Client: The target is the laminin G-like domain of Drosophila melanogaster Neurexin 1: DPVTFTTRESHLVLPPWETGKQSSISFKFRTKEPNGIIVLATGSKQPRAKNPVLIAIELLNGHIYIHLDLGSGASKVRASRRRVDDGDWHDLILRRNGRDAKVSVDGVWNDFRTPGDGTILELDGHMYLGGVGPAYNSVSWPAAIWTATLRQGFVGCLRDLVLSGKAIDIAAFARVQDSASVKPSC

The starting design is a 65-residue minibinder: GVYEKIAEDKAAIRILSAAIERLMEEKKRAGGKRRAEILETLIKLVQMQSNAQNSLREHREEAAQ

The two are predicted to dock like this:
Amino acid sequence: DPVTFTTRESHLVLPPWETGKQSSISFKFRTKEPNGIIVLATGSKQPRAKNPVLIAIELLNGHIYIHLDLGSGASKVRASRRRVDDGDWHDLILRRNGRDAKVSVDGVWNDFRTPGDGTILELDGHMYLGGVGPAYNSVSWPAAIWTATLRQGFVGCLRDLVLSGKAIDIAAFARVQDSASVKPSC
Amino acid sequence: GVYEKIAEDKAAIRILSAAIERLMEEKKRAGGKRRAEILETLIKLVQMQSNAQNSLREHREEAAQ
């Protein structure tokens, strides 16, 4: 069931995404706005790691960007070939095994690999959809995310979220949260 | 058997739905720390319900074979 993020402040909070050496996420989205964070999930910095772990999927100037850091350095990849803020539905699939990842937007695949030796994506924080809302002021976010997307939530529709092969009822999450700005419909 | 698992999934969904409904009513009157606690619990319950719905779907597909 689709949901609508109606404002730049709208967001949904999900439990930590259980992942590790392998992970996948897919969803469909529709928007007429060129900028906005769609997915953000982070994990604690390991003692010897350079960075905390994170995954972020954002729109920037009408294009999908994937941010992935397994603790040893970030990858930032533009996943869409054409603008996707055209008001039509678009499909995103991201699959990762260790440092190797591949992403598709509307069936066009791009491969990328994270730097360094980190291979585990341990996401112990909440997963955020459509924005981070009040958490922005209470959570330490990596600098790359601070500069690119922190003040612009996603405005648009999201549906068919699948995390590691399990379908997620995002409308059910919308119904239970303080979500006047997130409609459990599109 | 698979039909017992279907029954268990349905029971779990019903129990979770009732708990979610009760907490949503309580949330209407809560503020501050209590409201935040209720929200955390609701997020967990919704996830548990989603898992039970996925389990039910899988067992129904198995039974139809």

Where do they meet?

Consultant: On the target, helix residues A172, F173 and V176 form a nonpolar patch with nearby P15 and V13. H126 and the loops around A167 and D178 offer polar partners. The binder lays its second helix across this site, with some support from its first. All structures and effects here come from a prediction model, so real binding may differ. Each step mutates the parent, meaning the best binder so far.

Client: Step 1 is E40->D and Q47->V, both on the second helix. E40 hydrogen-bonds to the target's H126, and Q47 lies against P15 and F173.

Consultant: Predicted binding is reduced, and no reliable pose emerges. Both replacements are shorter, so they may fall short of their partners.

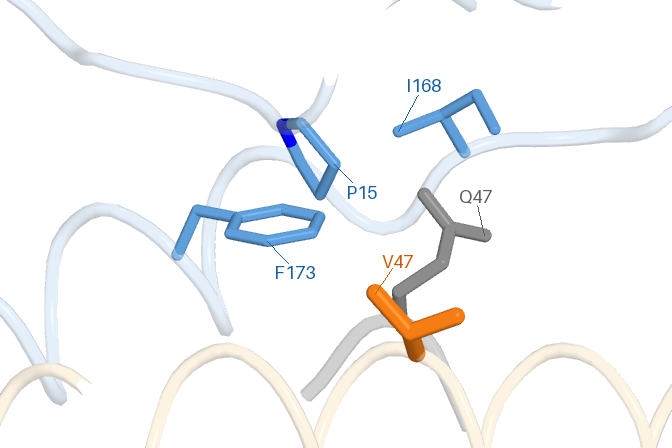
Q47->V near target P15, I168 and F173, with the old side chain gray, the new one orange and target residues blue. The close-ups each come from a single predicted structure, whose polar contacts are dashed; the text follows the consensus of the predictions, so the two can differ.

Client: Step 2 is M24->Y and V46->F. M24, on the first helix, touches the target's V176, while V46 sits on A172, F173 and V176.

Consultant: This is expected to hurt badly. The binder's placement becomes uncertain, perhaps because aromatic rings crowd the target helix.

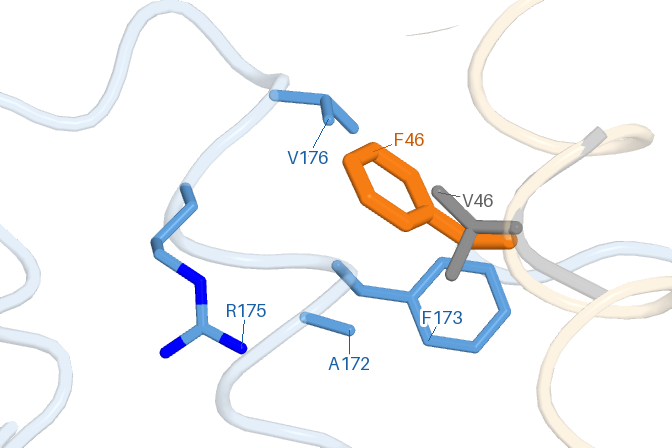
V46->F overlaid on the parent's pose, near target A172, F173 and V176.

Client: What about K27->F and S50->E in step 3? K27 forms a salt bridge with the target's D178, and S50 hydrogen-bonds to the A167 backbone.

Consultant: The variant is predicted to bind far worse, with no dependable pose. Phenylalanine cannot form a salt bridge, and glutamate would bring negative charge near the target's D169.

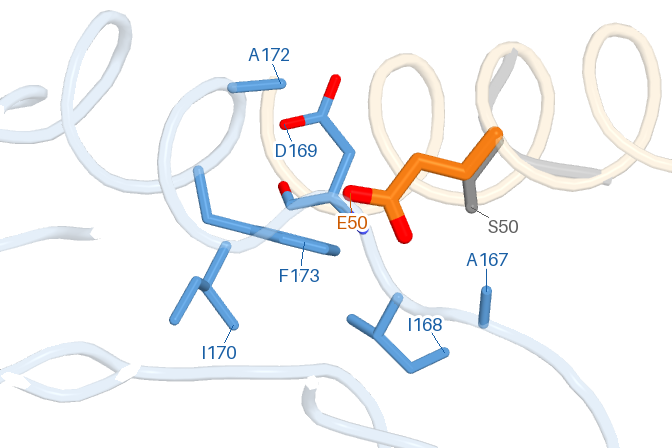
S50->E overlaid on the parent's pose, near target A167, I168 and D169.

Client: Step 4 is R35->N and L42->H. R35 also pairs with D178, and L42 rests on V176.

Consultant: Predicted binding is sharply reduced, and the complex is poorly defined. Losing the charge could matter, as could setting a polar ring against valine.

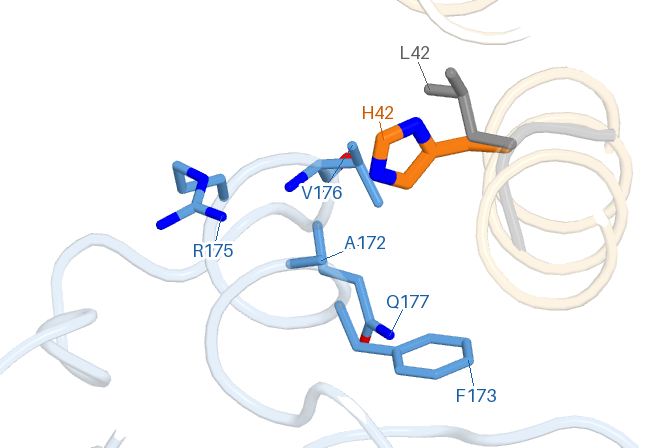
L42->H overlaid on the parent's pose, near target R175, V176 and Q177.

Client: Step 5 changes two residues that touch the target's V176: M24->I and L42->W.

Consultant: The pair is expected to hurt greatly and yields no trustworthy pose. Both remain hydrophobic, so shape or bulk is the likelier problem.

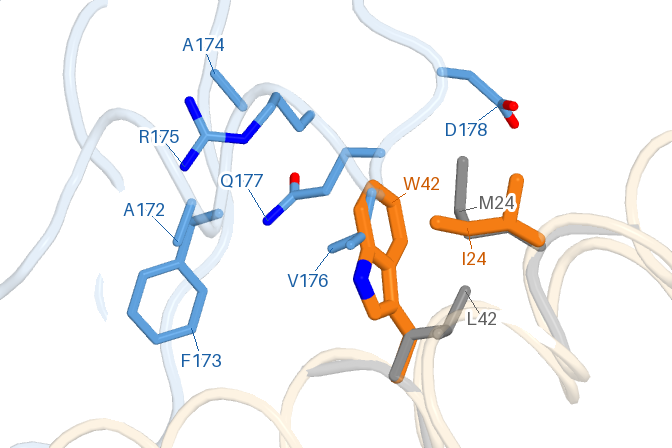
L42->W and M24->I overlaid on the parent's pose, near target R175, V176 and Q177.

Client: Step 6 is I20->L and V46->K. I20 only grazes V176 from the first helix, while V46 covers the nonpolar patch.

Consultant: Predicted binding is much reduced, with no clear placement. Lysine would probably bury a charge there, although the two mutations are not separated.

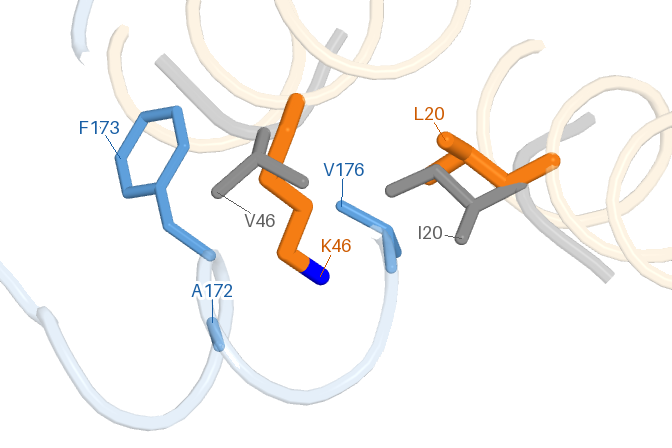
V46->K and I20->L near target A172, F173 and V176.

Client: Step 7 is Q47->M and Q53->K. Q47 contacts P15 and F173, and Q53 just brushes the target's D169.

Consultant: Predicted binding is greatly improved, and this becomes the parent. M47 keeps both contacts and adds I168, while K53 forms a salt bridge with D169. The binder's S50 gains a hydrogen bond to the D169 backbone and its N54 settles against A167, though its I43 loses V13. Flexible, nonpolar methionine plausibly fills the hydrophobic surface better, but the new charge pair may share the credit.

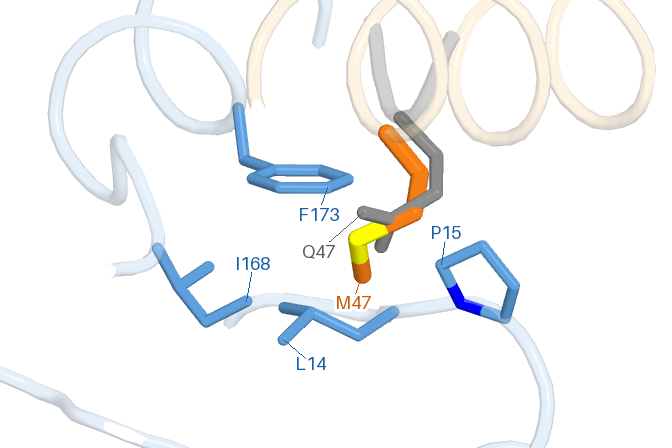
Q47->M near target P15, I168 and F173.

Client: Step 8 is K44->A and V46->L. K44 hardly reaches P15, and V46 still sits on A172, F173 and V176.

Consultant: It is predicted to bind much worse. Both positions keep their partners, but S50 loses its bond to the A167 backbone, while N54 picks up the target's K166. The larger leucine may nudge the helix out of place.

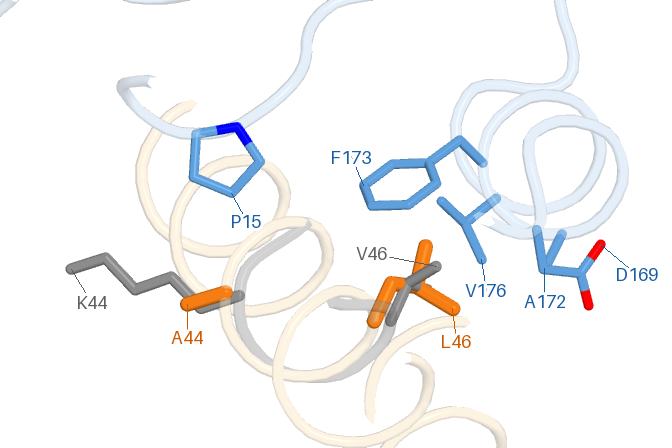
V46->L and K44->A near target P15, A172, F173 and V176.

Client: Step 9 combines M24->I with L42->R, at two positions that lean on V176.

Consultant: Expect this to hurt considerably. Both still touch V176, R42 adds a hydrogen bond to its backbone, and N54 gains K166. Those contacts don't explain the loss, though a charge beside valine could be costly.

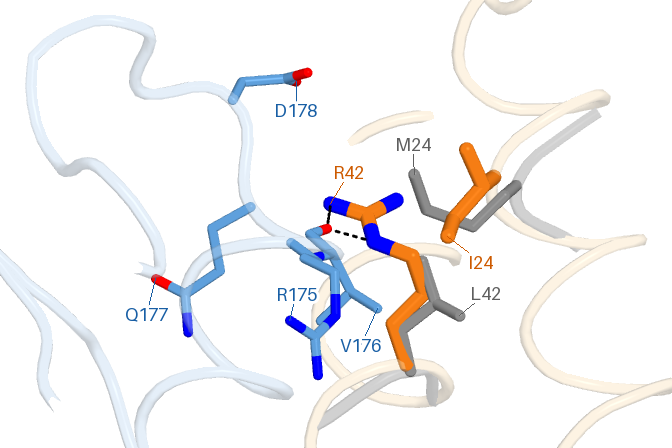
M24->I and L42->R near target R175, V176 and D178.

Client: Step 10 is V46->Y and M47->L. Both old residues touch F173, with V46 also on A172 and V176, and M47 on P15 and I168.

Consultant: Predicted binding is heavily reduced, and the pose is unresolved. Tyrosine may be too large, and branched leucine may not follow methionine's path.

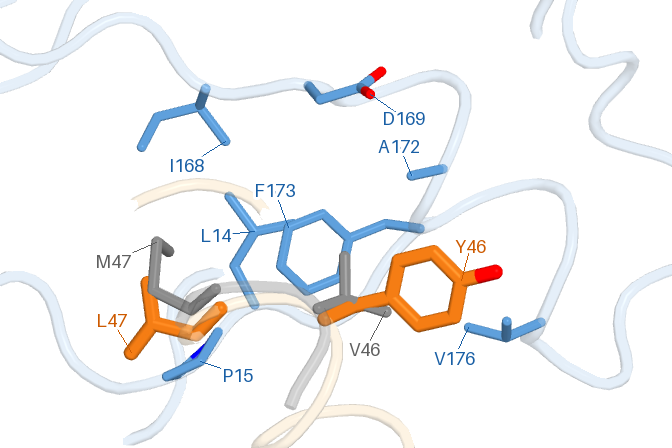
V46->Y and M47->L near target P15, I168, A172 and F173.

Client: Step 11 pairs I20->L, at the fringe of V176, with V46->F, on the nonpolar patch.

Consultant: This variant is predicted to bind far worse and finds no convincing pose. Both designs containing F46 fare this way, which suggests the ring lacks room.

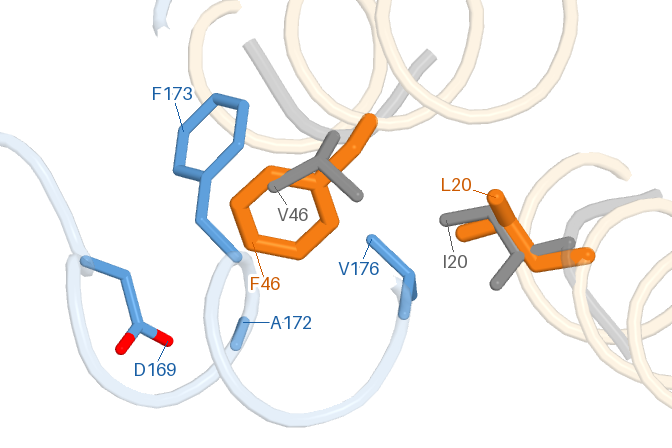
V46->F and I20->L near target A172, F173 and V176.

Client: Step 12 is E40->M and N54->L. E40 hydrogen-bonds to H126, and N54 lies against A167 and bonds to its backbone.

Consultant: These are expected to hurt a great deal. M40 touches H126 and L54 touches K166, but neither keeps its hydrogen bond. Although I43 regains V13, S50 loses both backbone bonds and K53 its salt bridge. The polar contacts along this loop seem to depend on one another.

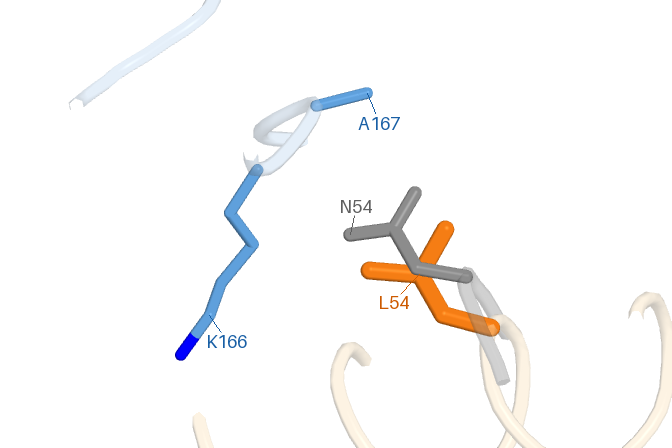
N54->L near target K166 and A167.

Client: Step 13 is M24->G and N51->R. M24 rests on V176, and N51 skims the target's K166.

Consultant: Predicted binding is reduced. R51 forms a salt bridge with the target's E18 and the binder's L39 gains Q177, but G24 makes no lasting contact. Glycine leaves V176 less covered and tends to destabilize helices, which may outweigh the gains.

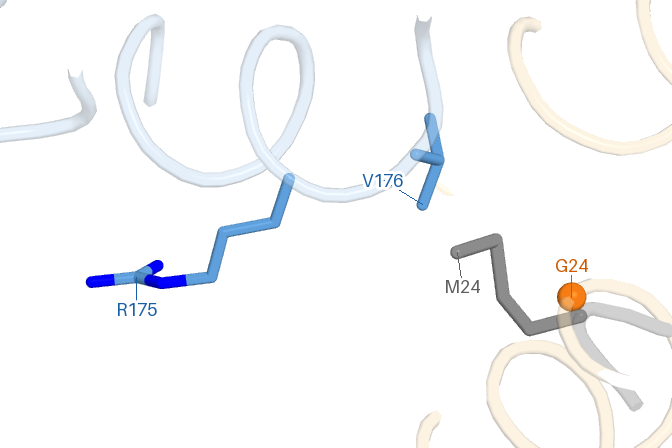
M24->G near target R175 and V176.

Client: Step 14 is K27->Y and L42->I. In this parent K27 only brushes V176 and Q177, while L42 sits against V176.

Consultant: It is predicted to bind worse. I42 keeps V176, and Y27 has no consistent partner. Isoleucine's different branching or the lost charge near D178 might be responsible.

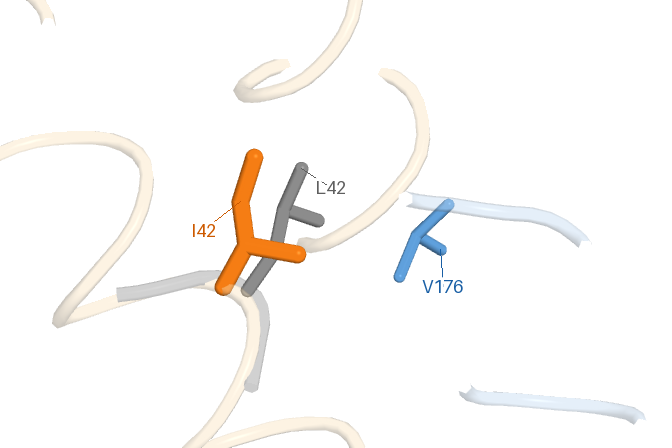
L42->I beside target V176.

Client: Step 15 is I20->T and K27->P. Both old residues lightly touch V176, and K27 also Q177.

Consultant: The change is expected to hurt. T20 still grazes V176 and P27 has no stable contact, though L39 gains Q177 and N54 gains K166. Proline may distort the first helix.

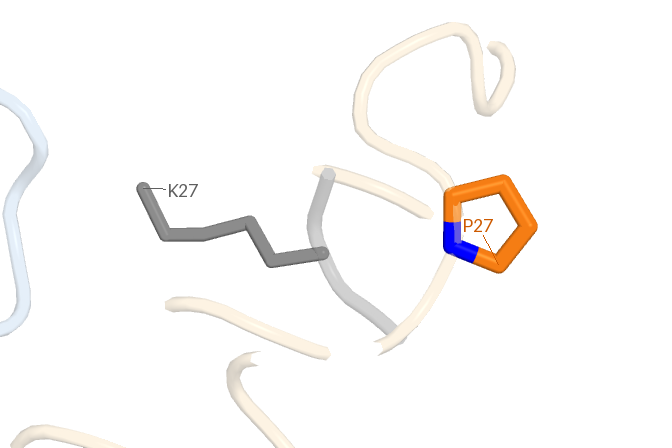
K27->P, with the old binder overlaid on the new pose and no target residue close enough to draw.

Client: Step 16 is V46->I and R57->L. V46 contacts A172, F173 and V176, and R57 just reaches A167.

Consultant: Predicted binding is strongly reduced. I46 keeps the same partners, L57 makes no sustained contact, and N54 gains K166. The contacts offer little explanation. Even one extra carbon at 46 may be too much, though losing R57 could also count.

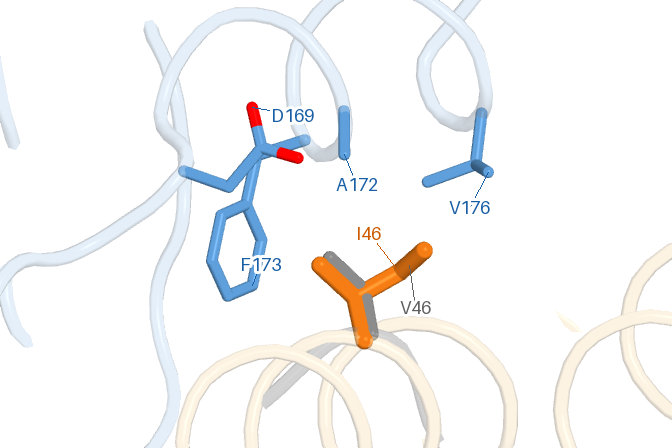
V46->I near target A172, F173 and V176.

Client: Step 17 is I43->L and S50->N. I43 lies on P15 and F173, and S50 hydrogen-bonds to the backbone of A167 and D169.

Consultant: Predicted binding is improved, and both mutations are kept. L43 adds V13, and N50 holds both backbone bonds. The binder's N51 now lies against K166 and hydrogen-bonds to it, and L39 gains Q177. Leucine's shape may suit the patch better, while asparagine offers hydrogen bonds without glutamate's charge. Neither is tested alone.

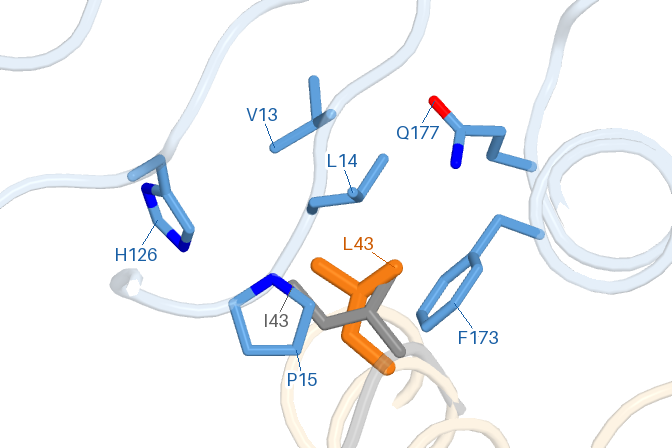
I43->L near target V13, P15 and F173.

Client: Which design is best overall?

Consultant: The one carrying I43->L, Q47->M, S50->N and Q53->K. It has a confidently modelled interface and is predicted to bind far better than the start: GVYEKIAEDKAAIRILSAAIERLMEEKKRAGGKRRAEILETLLKLVMMQNNAKNSLREHREEAAQ

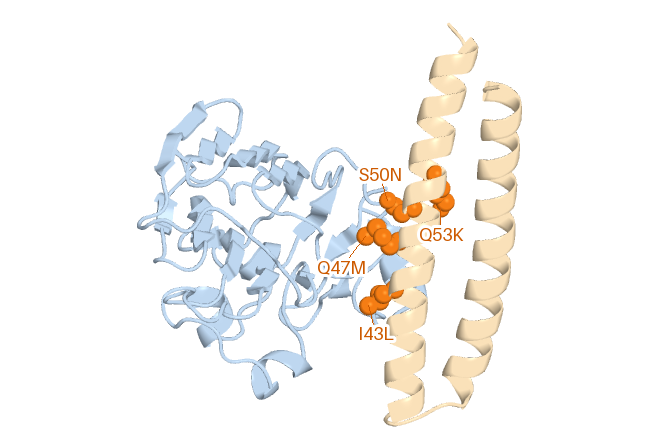
The final complex, with the target pale blue, the binder pale orange and the mutated side chains as orange spheres.

Client: So what does this target want from a binder?

Consultant: The predictions favor a closely fitted nonpolar center. The binder's L43 and M47 cover the target's V13, P15, I168 and F173, small V46 fits against A172, F173 and V176, and M24 and L42 flank V176.

Around that center they favor matched polar side chains. N50 and N54 bond to the backbone of the target's A167 loop, N51 to K166, and E40 to H126. K27 and R35 pair with D178, and K53 with D169, although K53 also lies near the target's positive R175.

They disfavor anything larger than valine at 46, rings or charge at 42, an acid at 50, nonpolar replacements at 40 and 54, and glycine or proline in the first helix. Since the mutations come in pairs, each of these single-position preferences remains an inference.